Q: The target is an acyl-coenzyme A thioesterase PaaI-like protein from Rhodobacterales.

Target sequence: MSSLPSDPKLVKRLTALMGMMPFGAALGVEVIAAADGTVTLEAPLTPPFEAPPGCFAASSVGALGDMAAMLSVTTKLPLTDAMSTMDFTIKMLGNSQGARLRAVGQAKQVGKNTCVGAADIFVQQNGEWIACGTLIATGRRTTLG

Starting minibinder: SLHLDASQDGARREMFRIRDEFLRRVEEIREEGDRDRRRRDFRRALRDLRRGVQEVLEIVADNDDLDLQEALLLVQDYRFEVRDLRRLLFDDN

Predicted complex (target, then binder):
Amino acid sequence: MSSLPSDPKLVKRLTALMGMMPFGAALGVEVIAAADGTVTLEAPLTPPFEAPPGCFAASSVGALGDMAAMLSVTTKLPLTDAMSTMDFTIKMLGNSQGARLRAVGQAKQVGKNTCVGAADIFVQQNGEWIACGTLIATGRRTTLG
Amino acid sequence: SLHLDASQDGARREMFRIRDEFLRRVEEIREEGDRDRRRRDFRRALRDLRRGVQEVLEIVADNDDLDLQEALLLVQDYRFEVRDLRRLLFDDN
């Protein structure tokens, strides 16, 4: 994997936001890289998130993809704004076996009240990142005031 | 412009000062009889709250020794509080 463009201030912001989410902590999510409109997240395989053993459950793939999609939008917002997911659709592409997931989020539209983000999700097999899911999400933008 | 003690306690105190000033202004707005004036004054108070909070967040985000998560948790609390106060001022009981 080539170096990913990343802004340390965005990584700090998103890591802080991940720390506010007990579900993200439970999944073991790490912010690998963040830039304007894009986020890379990773999470390890752990027993609660398997189905069957050695494989990520579709819900785990969806969870990481949802976070990546919404955090990618968040990189384009003021620090006082937050995102919450309204909905997402995931398409499973196969290949759920592996020790780690990676989700690459891209902001698609930043509106006044609603935003759209997408994510591609990969599982690591033999040192390679193999496509396992693709996701699109709509979120609600919440402002301070 | 904002002068902030660059410690975690200083950031926390400034967040509380900004909130307390906002709440003081809301009490003044509650005493206004004119609904259009209450809306305008509340909008201005919100703008000042948002500006002050944004300034603190930027200072905290730029300093690796300061806890941005704590500051963002306060912002989340403030968003709920603003929602409740807006209902109090402009919605029926």
């Amino acid at each position: 994997m080539s170096s990913l463009p990343s802004d340390p201030k965005l990584v700090k912001r998103l890591t802080a936001l991940m720390g506010m989410m007990p579900f993200g902590a439970a999944l073991g999510v790490e912010v690998i890289a963040a830039a304007d409109g894009t986020v890379t997240l990773e999470a390890p395989l752990t027993p609660p998130f398997e189905a069957p053993p050695g494989c990520f459950a579709a819900s785990s793939v969806g969870a990481l993809g949802d976070m990546a999609a919404m955090l990618s939008v968040t990189t384009k917002l003021p620090l006082t704004d937050a995102m919450s997911t309204m909905d997402f659709t995931i398409k499973m592409l196969g290949n759920s076996q592996g020790a780690r997931l990676r989700a690459v989020g891209q902001a698609k539209q930043v509106g006044k009240n609603t935003c759209v983000g997408a994510a591609d999700i990969f599982v690591q097999q033999n040192g390679e990142w193999i496509a396992c899911g693709t996701l699109i999400a709509t979120g609600r933008r919440t402002t301070l005031g | 412009s904002l002068h902030l003690d660059a410690s975690q306690d200083g950031a926390r105190r400034e967040m509380f000062r900004i909130r307390d000033e906002f709440l003081r202004r809301v009490e003044e707005i509650r005493e206004e009889g004119d609904r259009d004036r209450r809306r305008r004054d509340f909008r201005r108070a919100l703008r000042d709250l948002r500006r002050g909070v944004q300034e603190v967040l930027e200072i905290v985000a730029d300093n690796d020794d300061l806890d941005l998560q704590e500051a963002l948790l306060l912002v989340q609390d403030y968003r709920f509080e603003v929602r409740d106060l807006r209902r109090l001022l402009f919605d029926d009981n």

A: All structures and binding changes here are computed predictions, not measurements.

Q: What happens with tryptophan in place of the binder's Asp62?

A: It is predicted to be neutral. Asp62, on the second helix, forms a salt bridge with the target's Lys9, whereas tryptophan rests against that lysine. Nonpolar contact may make up for the lost charge pair. The starting sequence remains the working design.

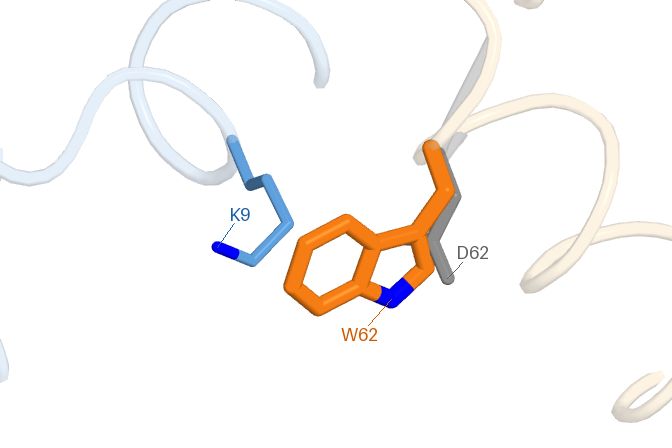
Tryptophan in place of Asp62 beside the target's Lys9, with the old side chain gray, the new one orange and target residues blue. Throughout, dashed lines are the polar contacts of just the one model drawn; the text goes by what most predictions agree on, which may be fewer bonds.

Q: What about serine in place of Glu58, arginine in place of Leu68, glutamine in place of Leu72 and serine in place of Leu73?

A: Predicted affinity falls, so they are dropped. These third-helix leucines cover the target's Lys12, Arg13, Ala16, Leu17 and Met20, and their polar replacements hardly reach that patch. Ser58 gains a hydrogen bond to the target's Arg13, but the binder's backbone bonds to Lys12 disappear. Losing the nonpolar cover is a likely cause.

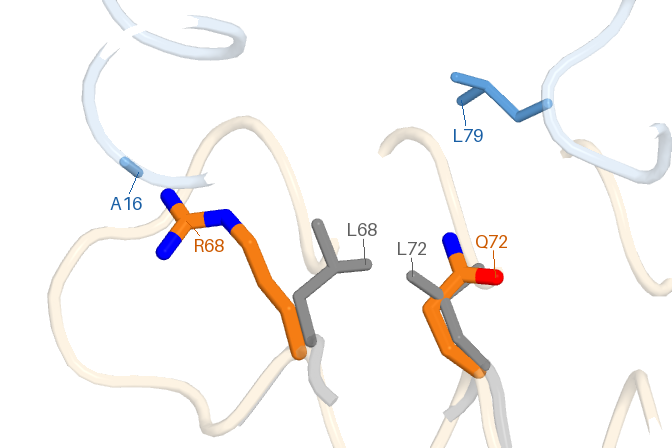
Arginine in place of Leu68 and glutamine in place of Leu72 near the target's Ala16 and Leu79, with the old binder laid onto the new pose.

Q: And aspartate in place of Phe16?

A: This is predicted to be harmless, and is not adopted. Neither side chain at this first-helix position keeps contact with the target.

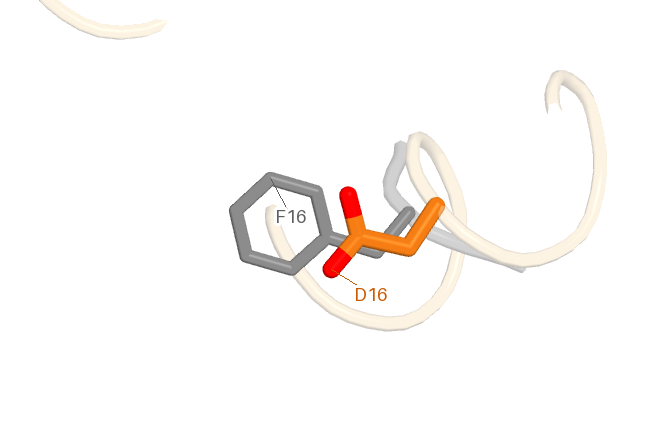
Aspartate in place of Phe16, with no target residue close enough to draw.

Q: How does phenylalanine in place of Leu46 fare?

A: It is predicted to destabilize the complex, so leucine stays. Leu46, on the second helix, meets the target's terminal Gly145. The ring reaches Leu144 too, but the binder's Arg50 loses its hydrogen bond to that residue's backbone. The extra bulk may disturb the fit around the target's tail.

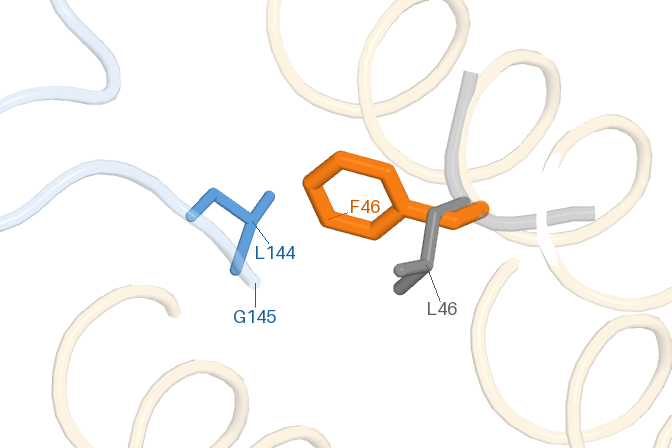
Phenylalanine in place of Leu46, with the target's Leu144 and Gly145.

Q: Suppose we put tryptophan in place of Arg50, glutamine in place of Leu68, tryptophan in place of Gln69 and phenylalanine in place of Val82?

A: The set is predicted to be strongly deleterious and is discarded. It removes side chains that hydrogen-bond to the target's backbone, Arg50 to Leu144 and Gln69 to Gly19, along with Leu68's nonpolar contact. The variant cannot be placed reliably on the target, so its new contacts are unknown.

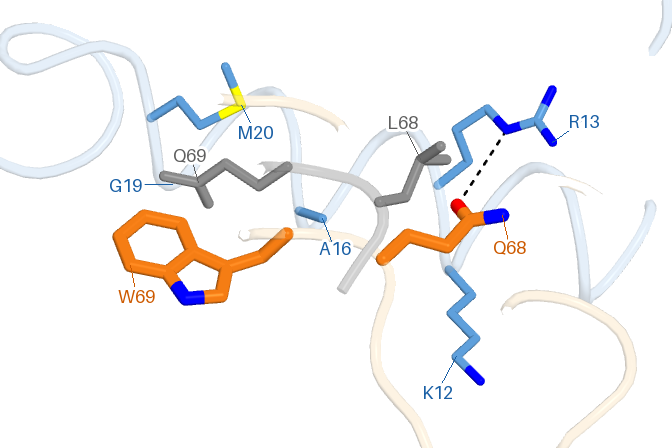
Tryptophan in place of Gln69 and glutamine in place of Leu68, with the target's Lys12, Arg13, Ala16, Gly19 and Met20.

Q: What of glutamate in place of Arg50, phenylalanine in place of Leu57, serine in place of Ala61 and glutamate in place of Asp64?

A: Predicted affinity falls sharply, and none is kept. Glu50 trades the bond to the target's Leu144 for one to Thr80, but brings negative charge near the target's Asp81. Ser61 loses alanine's backbone bond to the target's Lys12, while Phe57 and Glu64 have much the same contacts as before. Repulsion may contribute, though it is not tested alone.

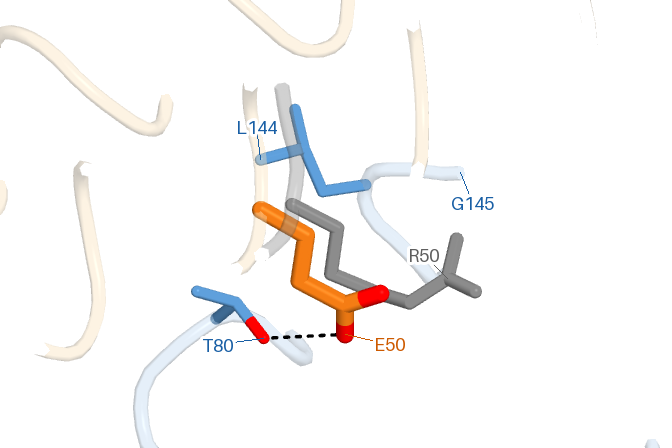
Glutamate in place of Arg50, with the target's Thr80, Leu144 and Gly145.

Q: And threonine in place of Arg86?

A: Predicted affinity holds steady, and arginine stays. From the third helix it hydrogen-bonds to the backbone of the target's Gly145, which the shorter threonine does not reach. That bond appears dispensable.

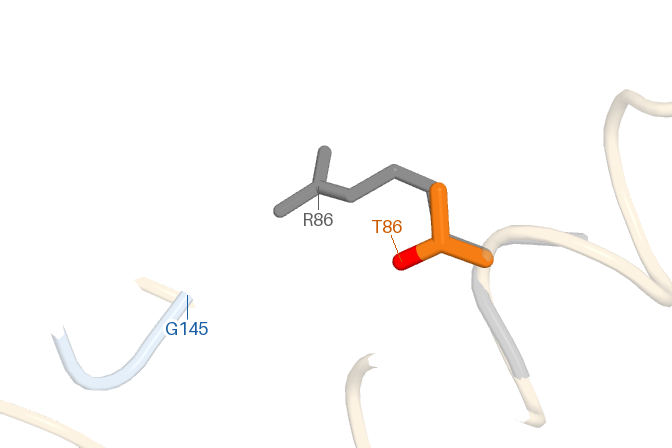
Threonine in place of Arg86, with the target's Gly145.

Q: What does isoleucine in place of Gln54 do?

A: It is predicted to be neutral. A hydrogen bond from the second helix to the backbone of the target's Leu79 gives way to contact with Thr80, apparently an even trade. The working design is unchanged.

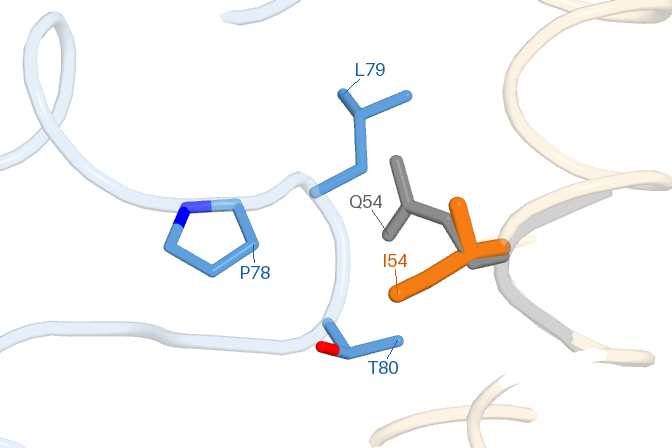
Isoleucine in place of Gln54, with the target's Pro78, Leu79 and Thr80.

Q: And isoleucine in place of Glu58?

A: The replacement is predicted to be harmless and is not retained. Both side chains only graze the target's Leu79, so the added nonpolar surface has little to cover.

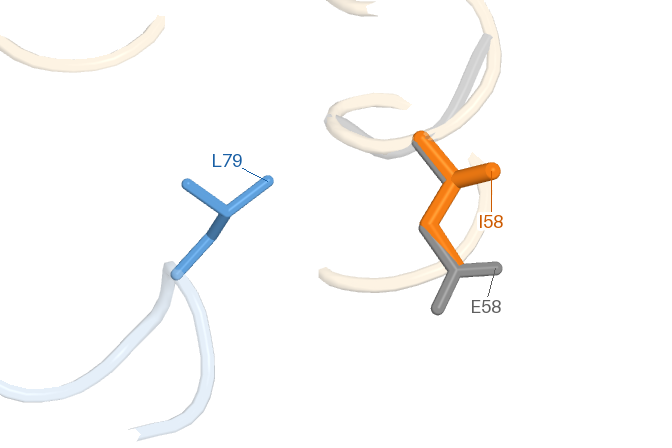
Isoleucine in place of Glu58, with the target's Leu79.

Q: What about tyrosine in place of each of Arg50, Val53 and Val60, with methionine in place of Gln54?

A: Together they are predicted to be very harmful, and are set aside. Tyr50 hydrogen-bonds to the target's Thr80 instead of Leu144, and Tyr53 loses contact with Thr80. Met54 spreads over the target's Pro78 to Thr80 without glutamine's hydrogen bond, while Tyr60 keeps the backbone bond to Lys12. Large rings may fit poorly along this helix, but the blame cannot be apportioned.

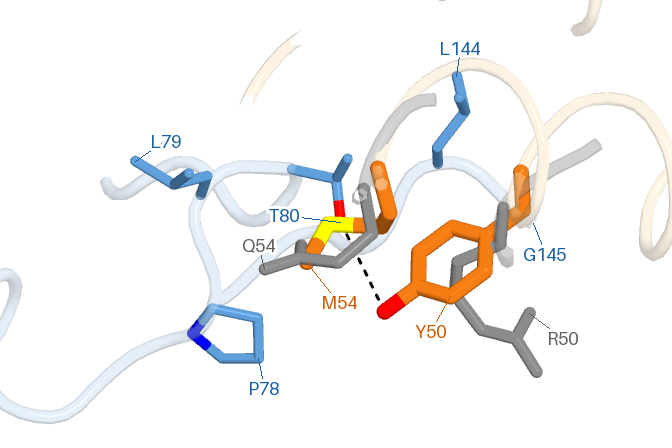
Tyrosine in place of Arg50 and methionine in place of Gln54, with the target's Pro78, Leu79, Thr80, Leu144 and Gly145.

Q: How does leucine in place of Ala61 fare?

A: It is predicted to stabilize the complex and joins the working design. Alanine, near the end of the second helix, offers just a backbone hydrogen bond to the target's Lys12. Leucine keeps it and nestles among the target's Lys9, Lys12, Arg13 and Leu79, and the binder's Asp64 gains a salt bridge to Lys12. Lysine and arginine have long hydrocarbon stems, which probably explains why a nonpolar residue suits this charged spot.

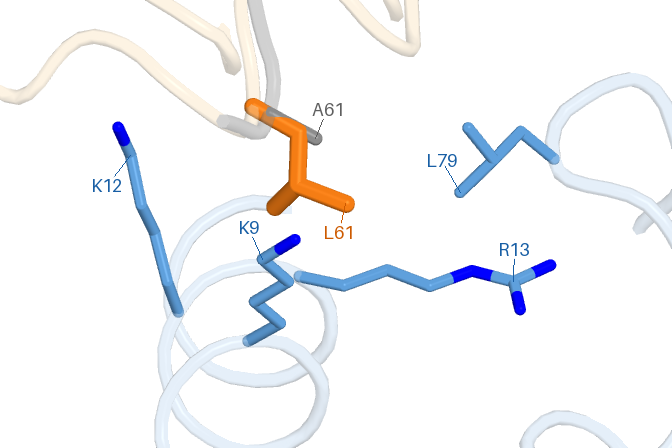
Leucine in place of Ala61, with the target's Lys9, Lys12, Arg13 and Leu79.

Q: And arginine in place of Gln76?

A: Predicted affinity stays about level, so glutamine remains. Arginine reaches from the third helix to lie against the target's Met20, which glutamine only brushes, but that contact seems to add little.

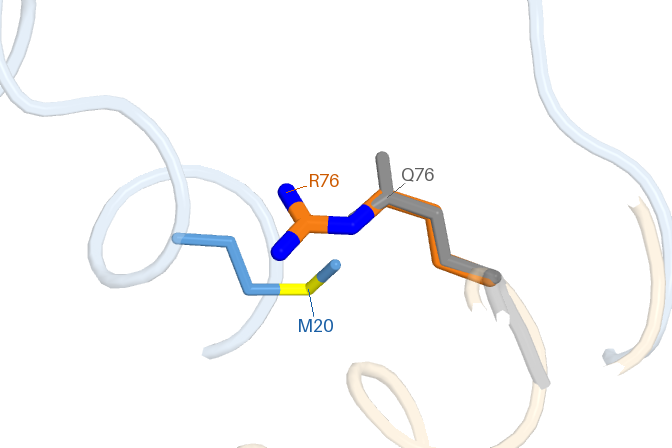
Arginine in place of Gln76, with the target's Met20.

Q: What of valine in place of Leu46, phenylalanine in place of Leu49, tyrosine in place of Gln54 and glutamate in place of Gln69?

A: The combination is predicted to be neutral and is not carried forward. Val46 and Phe49 still meet the target's Gly145 and Leu144, respectively. Tyr54 and Glu69 lose their hydrogen bonds to the target's backbone but add contact with its Thr80 and Ala16, respectively, which may compensate.

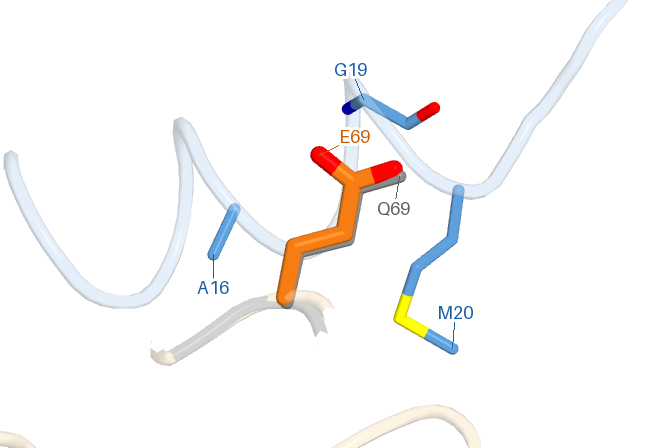
Glutamate in place of Gln69, with the target's Ala16, Gly19 and Met20.

Q: Suppose we put glutamate in place of both Leu46 and Asp62, tyrosine in place of Leu57 and isoleucine in place of Leu68?

A: This is predicted to destabilize the complex greatly, so it is dropped. Glu46, Tyr57 and Glu62 keep their target partners, but Ile68 largely withdraws from the target's Lys12, Arg13 and Ala16. The binder's Leu61 and Asp64 lose their bonds to Lys12, and Gln69 its bond to Gly19. A looser hold on this target helix may be responsible.

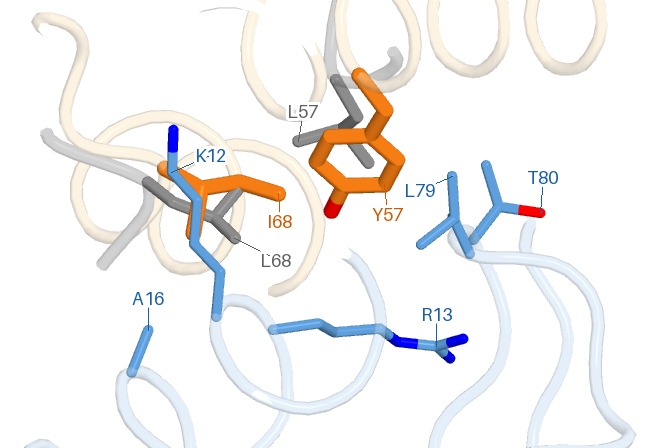
Isoleucine in place of Leu68 and tyrosine in place of Leu57, with the target's Lys12, Arg13, Ala16, Leu79 and Thr80.

Q: What about histidine in place of both Leu46 and Tyr78, valine in place of Leu57 and proline in place of Val82?

A: Predicted affinity falls steeply, and the working design stands. Both histidines contact the target's Leu144, with His46 bonding to its backbone as Arg50 lets go. The shorter Val57 no longer reaches the target's Thr80. Pro82 makes no lasting contact and, lacking a backbone amide hydrogen, may distort the third helix.

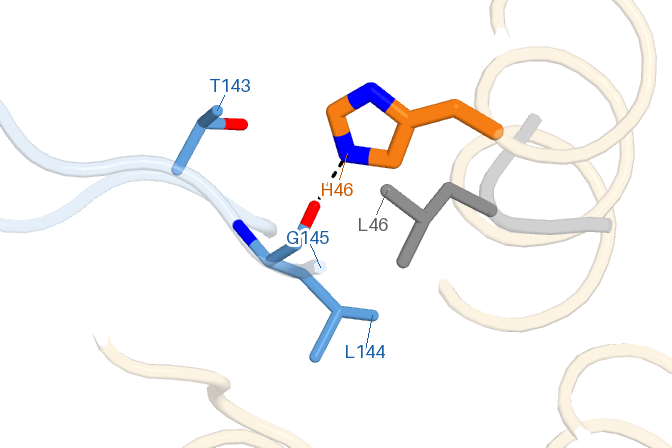
Histidine in place of Leu46, with the target's Thr143, Leu144 and Gly145.

Q: And alanine in place of Leu46, phenylalanine in place of Leu72, tyrosine in place of Leu73 and asparagine in place of Asp92?

A: These are predicted to be beneficial, and all enter the working design. Phe72 keeps leucine's contacts with the target's Leu17 and Met20 and extends to Arg13 and Ala16. Tyr73 still meets the target's Met20 and Ala46 its Gly145, while Asn92 lies off the interface. Broader aromatic cover of the target helix is a plausible reason, though no replacement is tested alone.

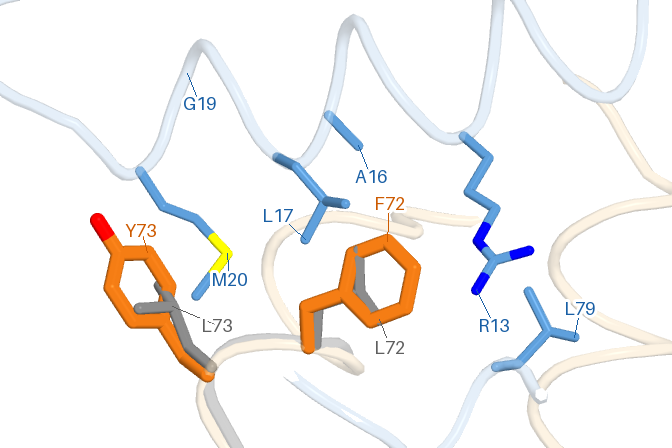
Phenylalanine in place of Leu72 and tyrosine in place of Leu73, with the target's Arg13, Ala16, Leu17, Gly19, Met20 and Leu79.

Q: What happens with tryptophan in place of Val53, tyrosine in place of Leu61, leucine in place of Val75 and phenylalanine in place of Tyr78?

A: The variant is predicted to be harmful and is not kept. Tyr61 adds hydrogen bonds to the backbone of the target's Lys9 and Leu10 but no longer lies against Lys12. Trp53 loses the target's Thr80, Leu75 settles against Thr80 and Leu144, and Phe78 stays peripheral. With this mix of gains and losses, the contacts give no clear explanation.

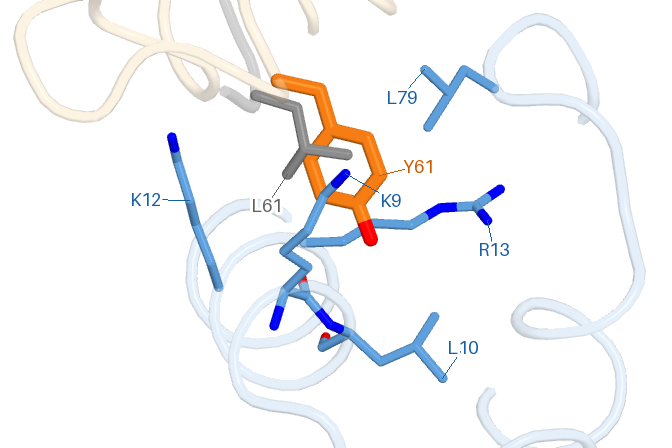
Tyrosine in place of Leu61, with the target's Lys9, Leu10, Lys12, Arg13 and Leu79.

Q: What of glutamate in place of Val60, aspartate in place of Asn63, threonine in place of Arg79 and glutamine in place of Val82?

A: They are predicted to be severely deleterious and are discarded. No trustworthy binding arrangement emerges. In the working design, Val60 and Asn63 bond through their backbones to the target's Lys12, and Val82 meets its Gly145. Arg79 bonds to the backbone of the target's Thr80 and lies along Ala82 and Thr142 to Leu144. Threonine is probably too short for that role, though the other replacements may matter too.

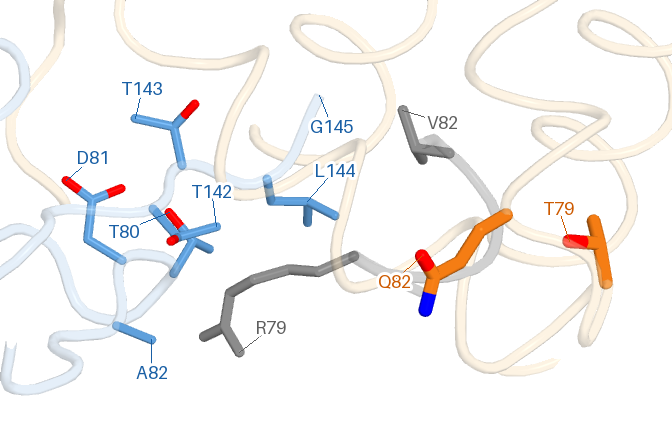
Threonine in place of Arg79 and glutamine in place of Val82 near the target's Thr80 to Ala82 and Thr142 to Gly145, with the variant laid onto the earlier design's pose.

Q: And methionine in place of Val53?

A: It is predicted to be neutral, and valine stays. Methionine keeps contact with the target's Leu144 but loses Thr80, suggesting some tolerance here.

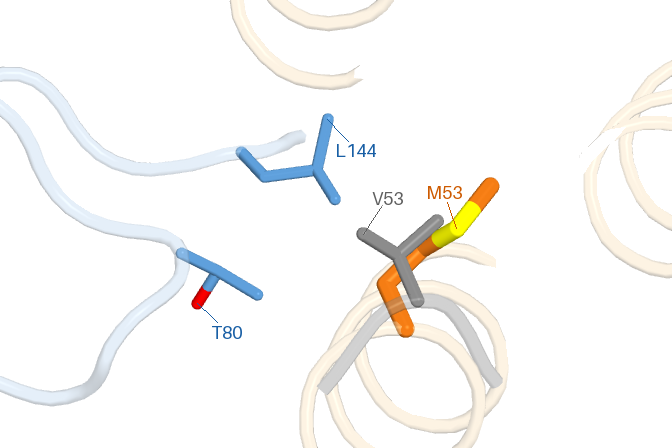
Methionine in place of Val53, with the target's Thr80 and Leu144.

Q: Which design is best overall?

A: The working design, carrying Ala46, Leu61, Phe72, Tyr73 and Asn92. Its predicted affinity is far above the starting design's, and its interface is modelled with confidence.

Final sequence: SLHLDASQDGARREMFRIRDEFLRRVEEIREEGDRDRRRRDFRRAARDLRRGVQEVLEIVLDNDDLDLQEAFYLVQDYRFEVRDLRRLLFDNN

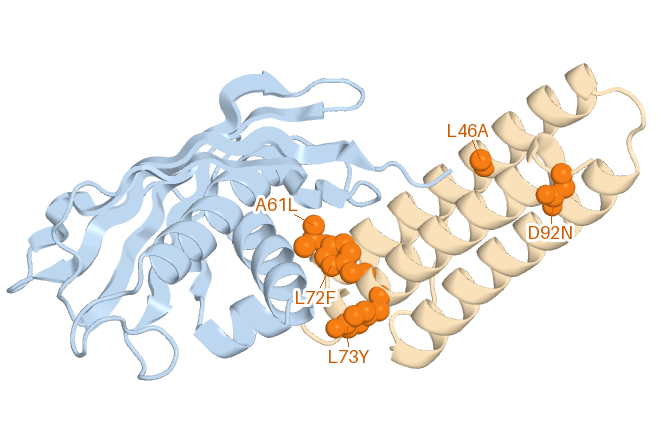
The whole final complex, with the target pale blue, the binder pale orange and side chains that differ from the start as orange spheres.

Q: What does this target want from a binder?

A: Against the target helix running from Lys9 to Met20, the predictions favor nonpolar cover: leucine at binder position 61, the best-isolated gain, leucine at 68 and, with less certainty, aromatics at 72 and 73. Around these, the binder's backbone and Asp64 hold the target's Lys12.

At the target's Leu79 and Thr80 and its Thr142 to Gly145 tail, they favor nonpolar residues at binder positions 49, 53 and 57, a modest side chain at 46, and arginines at 50 and 79 that bond to the target's backbone. Binder positions 54, 58, 62, 76 and 86 tolerate the single replacements tried.

The predictions argue against phenylalanine at binder position 46. On evidence from combined replacements only, they also disfavor polar residues at 68, 72 and 73, negative charge near the target's Asp81, proline in the third helix, and giving up Arg50 or Arg79.